Engineer: The surface our nanobody covers is mostly loops, with some helix, on a Lar family restriction alleviation protein from Eubacteriales.

The target is: MSVKIPTICPYCGGKVIFTDSAVLYGGKSYGDIYLCTNCNASVGVHNGTRRPLGTLANSVLKLKRQEVHRVFDGWWKAQKLGHGEAYRWLAGQMKLPVHRTHIGQFDMVQCEQTIQAVYAAQTEKEAA

The starting binder is: EVQLVESGGGLVQAGGSLRLSCVASGIDVSFEILAWYRQPPGNERDWVATIDGGSTYYADSVKGRFTVSRDNAKNTLYLQMNSLEPEDTATYYCWDYFENIWGQGTLVTVSS

Folding the sequences together gives this model.
Amino acid sequence: MSVKIPTICPYCGGKVIFTDSAVLYGGKSYGDIYLCTNCNASVGVHNGTRRPLGTLANSVLKLKRQEVHRVFDGWWKAQKLGHGEAYRWLAGQMKLPVHRTHIGQFDMVQCEQTIQAVYAAQTEKEAA
Amino acid sequence: EVQLVESGGGLVQAGGSLRLSCVASGIDVSFEILAWYRQPPGNERDWVATIDGGSTYYADSVKGRFTVSRDNAKNTLYLQMNSLEPEDTATYYCWDYFENIWGQGTLVTVSS
Repeated sequence: MSVKIPTICPYCGGKVIFTDSAVLYGGKSYGDIYLCTNCNASVGVHNGTRRPLGTLANSVLKLKRQEVHRVFDGWWKAQKLGHGEAYRWLAGQMKLPVHRTHIGQFDMVQCEQTIQAVYAAQTEKEAA
Repeated sequence: EVQLVESGGGLVQAGGSLRLSCVASGIDVSFEILAWYRQPPGNERDWVATIDGGSTYYADSVKGRFTVSRDNAKNTLYLQMNSLEPEDTATYYCWDYFENIWGQGTLVTVSS
């Protein structure tokens, strides 16, 4: 299920605008974002589109999602899995439908669960 | 088709309590970001509360008086409203973030 274009922030009810990420990063742009003008929650877009990459997130959650990507992507690429195989595995671990298994949509608890699932899989492989 | 249907509105005296329900179909509430909004007569919709995973968020004006919750087995979102004030008079809507879908609303009138 695709994430619809956000117009209202779910976390504070503030107006969401489409703007350059430079407004959050001291004038340095990392592309376009949807930004809540009240609480600064934001999300990036797929290159060359207005399609959001996931849900709005505050700075803490954005950093956590980045950590999850580093840990999870590093692991499944080292296992030589395809992207789809990796996300089907993750959906099983998280007990989520595959269409809701997107790190860009994960809350803090789901992010931590992902990291722990990857570490558990690494530990089992090393012990074998 | 995704649908959200609110119920539980009515007339209540100031200081009273009321619980609103929002029954969902076509989505599983346990995997959604869901919110309550309200539209006072003649005014814009105002955010009231959100539930996302195990976290809840509240507008300052309702903090401590309102509680958002869900019952995953019944696929239902709730808003428990306590210590109601006349300023809480509004049509209350539930909203799903992922689908950007609103219910049709349920009217709450708080009399002094």

Analyst: Every structure and binding change here is a computed prediction, not an observation. Numbering runs sequentially along each chain, with no antibody scheme. Each candidate is made from and compared with the parent, the best design so far.

Engineer: Briefly, how does putting leucine in place of Phe31 in the binder's CDR1, with phenylalanine in place of Asp52 in CDR2, change binding?

Analyst: It boosts predicted binding, and this becomes the parent. Phe31 lies against target Leu96 and Pro97; leucine meets target Pro97 and Arg100, hydrogen-bonding to the arginine through its backbone. Phe52 gives up a hydrogen bond to target Tyr11 but rests against that ring and target Asp107. Removing a negative charge beside Asp107 plausibly helps, though neither replacement is isolated.

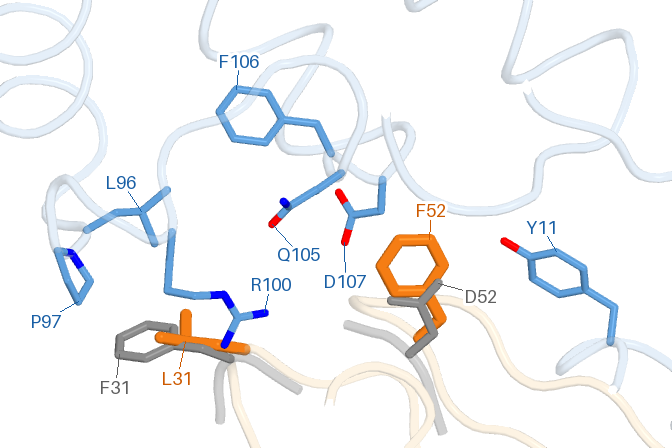
Leucine in place of Phe31 and phenylalanine in place of Asp52, with old side chains gray, new ones orange and target residues, including Tyr11, Arg100 and Asp107, blue. Only one of the repeated predictions is pictured each time, with dashes for its possible hydrogen bonds; the description keeps to bonds found in a majority of the models.

Engineer: Does phenylalanine in place of Leu31, with asparagine in place of Tyr57 in CDR2, improve binding?

Analyst: No, predicted binding is much worse. The binder cannot be placed reliably, so its new contacts are unknown. Small, polar asparagine may be unable to reproduce Tyr57's packing against target Tyr11.

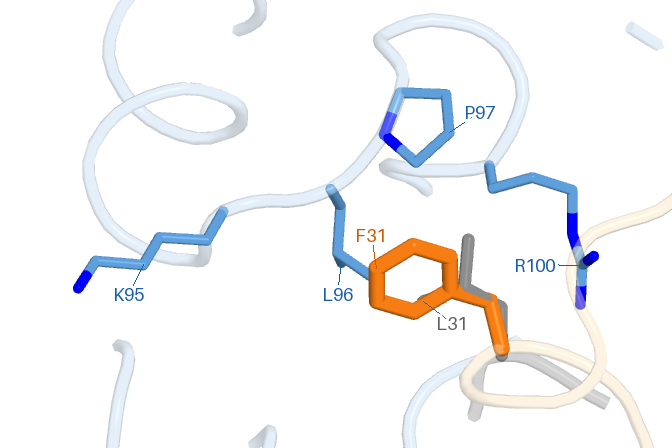
Phenylalanine in place of Leu31, near target Leu96, Pro97 and Arg100.

Engineer: How would you describe the impact of aspartate in place of Phe52, with tyrosine in place of Phe98 in CDR3?

Analyst: Negative, the prediction suggests. Asp52 regains its hydrogen bond to target Tyr11 but again sits near the like charge of target Asp107. Tyr98 keeps target Val3, Thr55 and Gln105 while losing Arg100. Repulsion is a plausible cause, though either replacement could contribute.

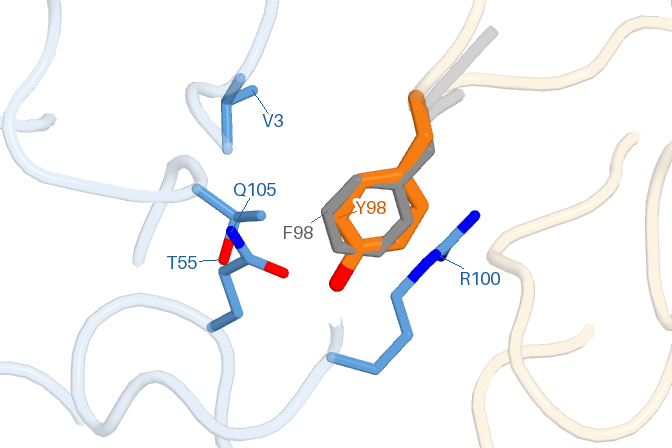
Tyrosine in place of Phe98, near target Val3, Thr55, Arg100 and Gln105.

Engineer: By your best estimate, does isoleucine in place of Leu31 strengthen, weaken or preserve binding?

Analyst: Preserves it, by this prediction, so the parent stays. Isoleucine trades target Pro97 for Leu96 and still touches Arg100, without the backbone hydrogen bond. Either branched aliphatic side chain seems acceptable.

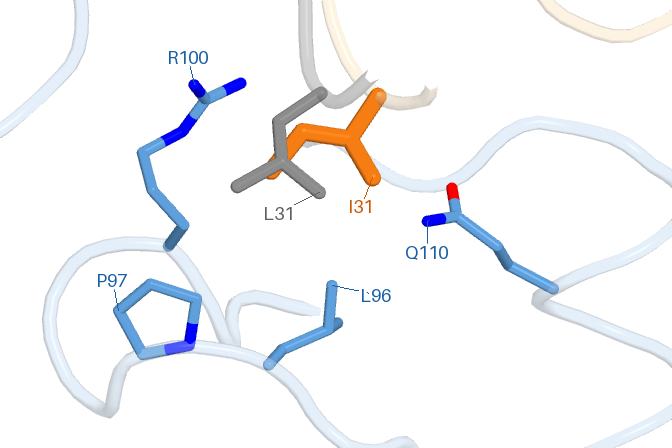
Isoleucine in place of Leu31, near target Leu96, Pro97 and Arg100.

Engineer: Is binding better with tyrosine in place of Phe98 and glutamate in place of Asn100, both in CDR3?

Analyst: Not better; predicted to be about unchanged, and neither is kept. Tyr98 loses target Val3 but hydrogen-bonds to the backbone of target Gln105. Glu100 rests against target Lys4, which Asn100 only grazes. These new contacts bring no evident net gain.

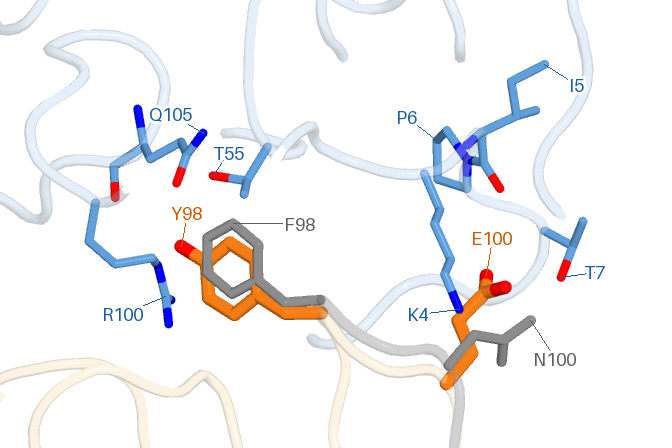
Tyrosine in place of Phe98 and glutamate in place of Asn100, near target Lys4, Thr55 and Gln105.

Engineer: Does the candidate with methionine in place of Phe98 show enhanced affinity over the parent?

Analyst: Yes, predicted affinity is greatly enhanced, making this the parent. Of the ring's target contacts, Val3, Thr55, Arg100 and Gln105, methionine keeps only Thr55 here. However, its backbone hydrogen-bonds to that of target Lys4, and binder Tyr97 gains target Val3. A flexible hydrophobic side chain may let the backbones settle together.

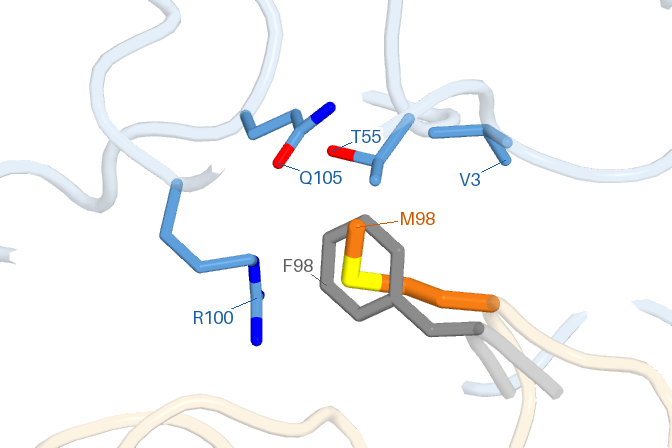
Methionine in place of Phe98, near target Val3, Thr55, Arg100 and Gln105.

Engineer: How do isoleucine in place of Asp28 in CDR1 and alanine in place of Thr50 in CDR2 change binding?

Analyst: They boost predicted binding, and both carry forward. Asp28 has no stable contact, while isoleucine brushes target Pro97. Ala50 loses threonine's hydrogen bond to the backbone of target Pro10 and most of its packing there, but binder Trp47 now bonds to that backbone, and binder Ile33 reaches target Tyr11. The gain may come through these neighbours.

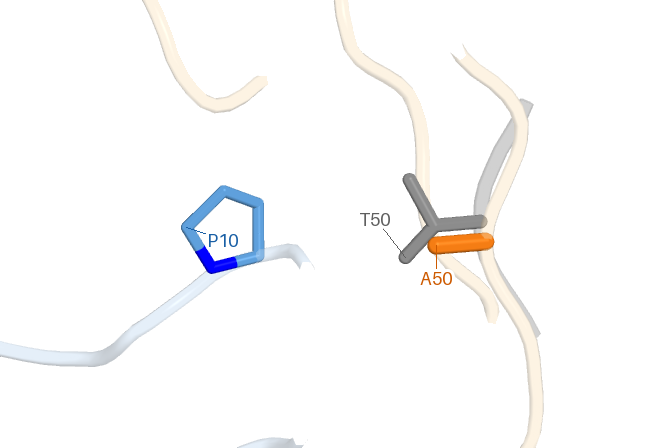
Alanine in place of Thr50, beside target Pro10.

Engineer: Do leucine in place of Glu99 and glutamine in place of Asn100, in CDR3, improve binding?

Analyst: No, they make modelled binding far worse, with no dependable arrangement of the complex. In the parent, Glu99 touches target Met1 and forms a salt bridge with target Lys4, which binder Asn100 also contacts. Leucine cannot supply that charge, a likely contributor.

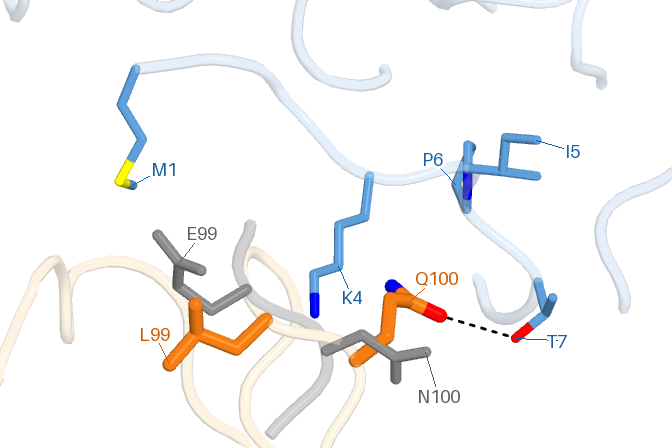
Leucine in place of Glu99 and glutamine in place of Asn100, near target Met1 and Lys4.

Engineer: What is the impact of glycine in place of Ala50 and alanine in place of Gly53, in CDR2?

Analyst: Strongly negative, as computed. Position 50 still only grazes target Pro10, while Ala53 makes fuller contact with target Asp107 than glycine does. Binder Met98 gains target Arg100 but loses its backbone bond to target Lys4. The local contacts don't explain the drop; the binder may shift as a whole.

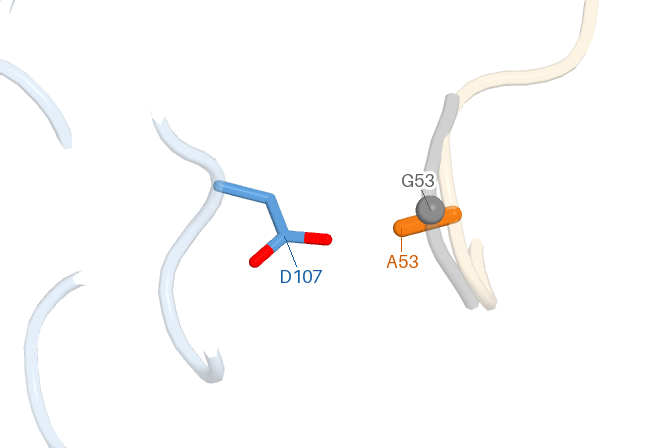
Alanine in place of Gly53, beside target Asp107.

Engineer: Would you estimate that phenylalanine in place of Leu31, with tyrosine in place of Met98, strengthens, weakens or preserves binding?

Analyst: Weakens it sharply, by this prediction. Phe31 keeps the backbone bond to target Arg100, but its packing moves from that residue to target Pro97. Tyr98 loses the backbone bond to target Lys4, while binder Tyr97 and Trp102 lose target Val3 and Ile8, respectively. The added rings may unseat the wider interface.

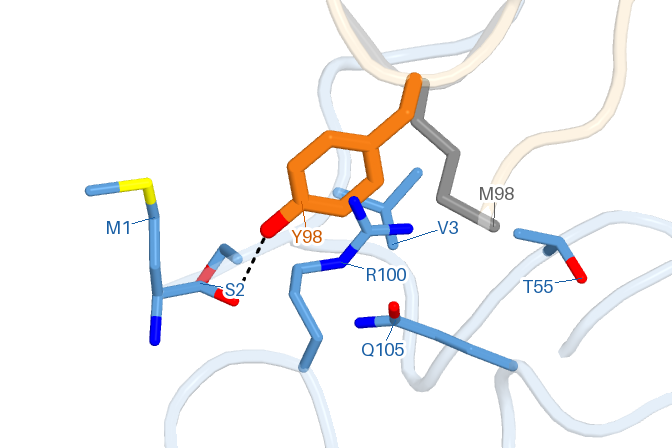
Tyrosine in place of Met98, near target Met1, Val3, Thr55 and Gln105.

Engineer: Is binding better with leucine in place of Ile33 in CDR1 and arginine in place of Tyr57, or not?

Analyst: It's predicted to be much worse, and no trustworthy complex emerges. The parent's Ile33 sits against target Pro10, Tyr11 and Thr55, and its Tyr57 also meets that tyrosine. Different branching or a new charge could spoil this hydrophobic fit.

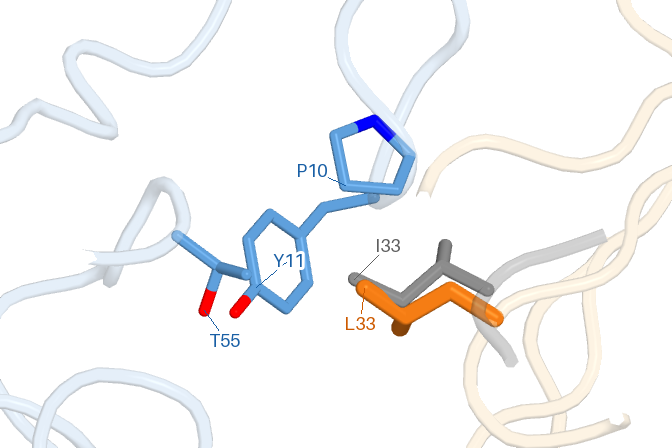
Leucine in place of Ile33, near target Pro10, Tyr11 and Thr55.

Engineer: Does the candidate with glutamate in place of Leu31 and asparagine in place of Met98 show enhanced affinity?

Analyst: No, expected affinity is greatly diminished. Glu31 forms a salt bridge with target Arg100, and Asn98 hydrogen-bonds to the target backbone at Ser2 and Lys4. Yet both positions lose their packing, binder Ile33 and Phe52 lose target Tyr11, and binder Tyr37 loses target Ile8. Polar bonds apparently cannot repay that much lost packing.

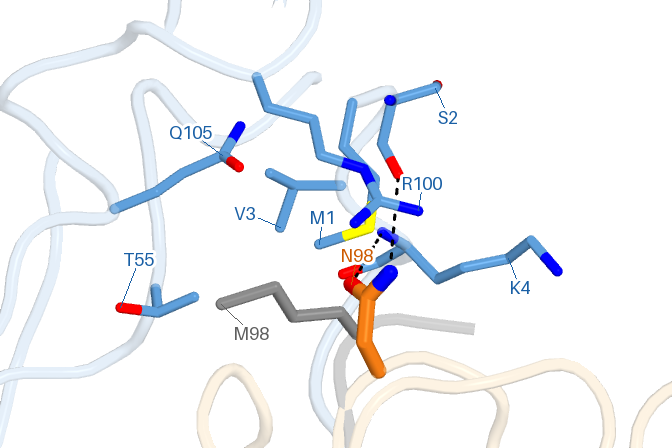
Asparagine in place of Met98, near target Ser2, Lys4 and Thr55.

Engineer: Briefly, what do asparagine in place of Tyr57 and tryptophan in place of Tyr97 in CDR3 do to binding?

Analyst: They severely erode predicted binding and leave the binder's placement uncertain. The parent's Tyr97 nestles among target Val3, Pro6, Pro10, Thr55 and Leu56, hydrogen-bonding to the Leu56 backbone. Tryptophan is larger and lacks the hydroxyl, so it may fit poorly, but removing binder Tyr57 from target Tyr11 could also be responsible.

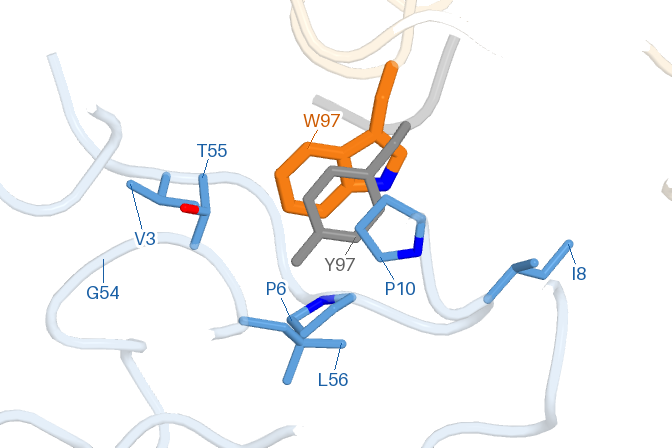
Tryptophan in place of Tyr97, near target Pro6, Pro10, Thr55 and Leu56.

Engineer: Do phenylalanine in place of Leu31 and aspartate in place of Phe52 improve binding?

Analyst: No, computed binding is far worse. Phe31 loses both the packing and the hydrogen bond with target Arg100. Asp52 bonds to target Tyr11 but returns a negative charge beside Asp107, and binder Ile33 loses target Tyr11. The pair from the first candidate still appears to matter in this parent.

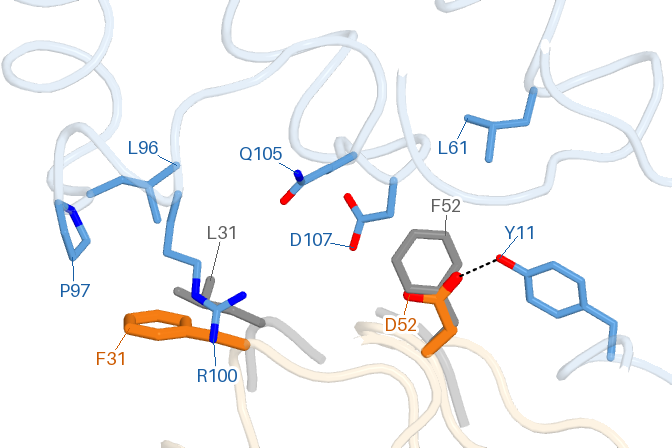
Phenylalanine in place of Leu31 and aspartate in place of Phe52, near target Tyr11, Arg100 and Asp107.

Engineer: How would you describe the impact of aspartate in place of Asn100?

Analyst: Negligible, the prediction suggests, so the parent stays. Both side chains lie against target Lys4, and the added charge forms no salt bridge, perhaps because binder Glu99 already pairs with that lysine.

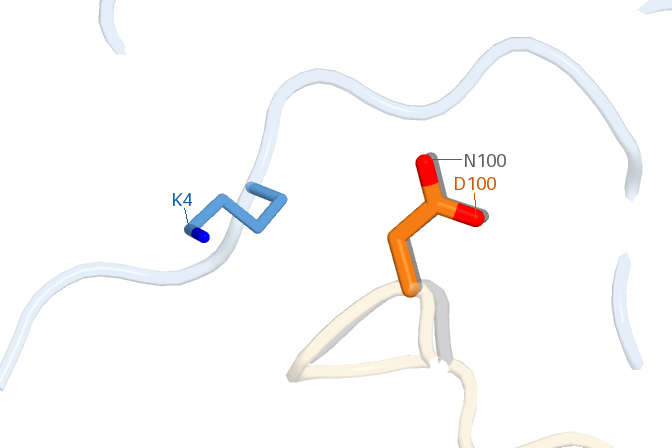
Aspartate in place of Asn100, beside target Lys4.

Engineer: What's your estimate for aspartate in place of Glu32 and threonine in place of Ile33, in CDR1: stronger, weaker or preserved binding?

Analyst: Much weaker, as modelled, with no reliable structure to inspect. Aspartate may be too short for Glu32's salt bridge to target Arg100, and threonine offers less hydrophobic surface to target Pro10, Tyr11 and Thr55. Their effects cannot be separated.

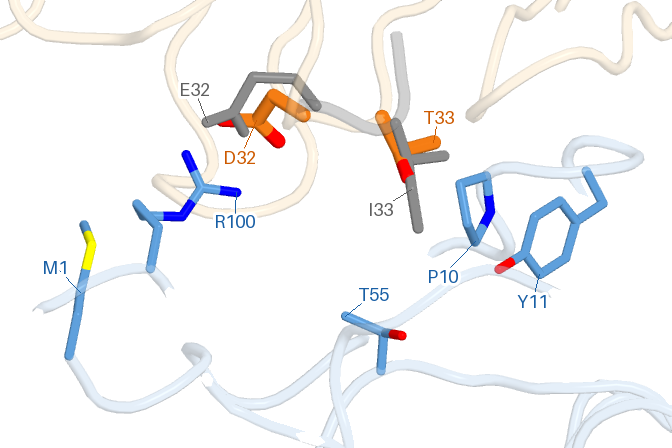
Aspartate in place of Glu32 and threonine in place of Ile33, near target Pro10, Tyr11 and Arg100.

Engineer: Is binding better with tyrosine in place of Leu31, or not?

Analyst: No, it's predicted to be far worse. Tyrosine keeps target Leu96 but loses both contacts with target Arg100. Although binder Glu99 gains a salt bridge to that arginine, binder Trp95 and Trp102 lose target Ile8, and binder Met98 loses target Gln105. One bulky ring seems enough to disturb packing elsewhere.

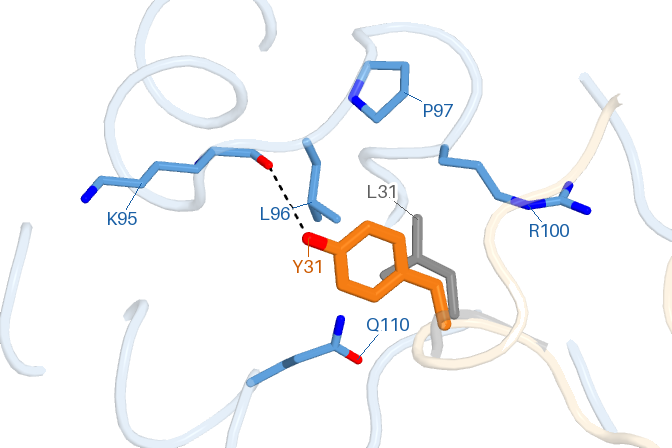
Tyrosine in place of Leu31, near target Leu96, Pro97 and Arg100.

Engineer: Which design comes out best overall?

Analyst: The one carrying isoleucine in place of Asp28, leucine in place of Phe31, alanine in place of Thr50, phenylalanine in place of Asp52 and methionine in place of Phe98. It is predicted to bind far better than the start, with a confidently modelled interface.

Its sequence is: EVQLVESGGGLVQAGGSLRLSCVASGIIVSLEILAWYRQPPGNERDWVAAIFGGSTYYADSVKGRFTVSRDNAKNTLYLQMNSLEPEDTATYYCWDYMENIWGQGTLVTVSS

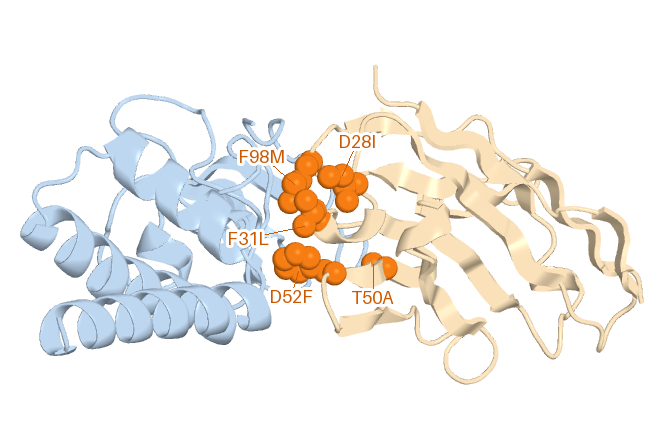
The final complex, with the target pale blue, the binder pale orange and side chains that differ from the start as orange spheres.

Engineer: What does this target want from a binder?

Analyst: The predictions favor hydrophobic cover for the target loop from Ile8 to Gly13, supplied by binder Ile33, Phe52, Tyr57 and Trp95 and framework residues Tyr37, Trp47 and Trp102. Binder Tyr97 bridges that loop and target Thr55 and Leu56. Binder Glu32 and Glu99 pair with target Arg100 and Lys4, respectively. These roles are inferred from contacts and, for some, paired replacements.

Single replacements give firmer guidance: the predictions favor leucine or isoleucine at binder position 31 and flexible methionine at 98, while 100 accepts asparagine or aspartate. They disfavor aromatic rings at 31 and 98 and, on paired evidence, an acid at 52 beside target Asp107, losing the ring at 57, and trading hydrophobic packing for polar bonds.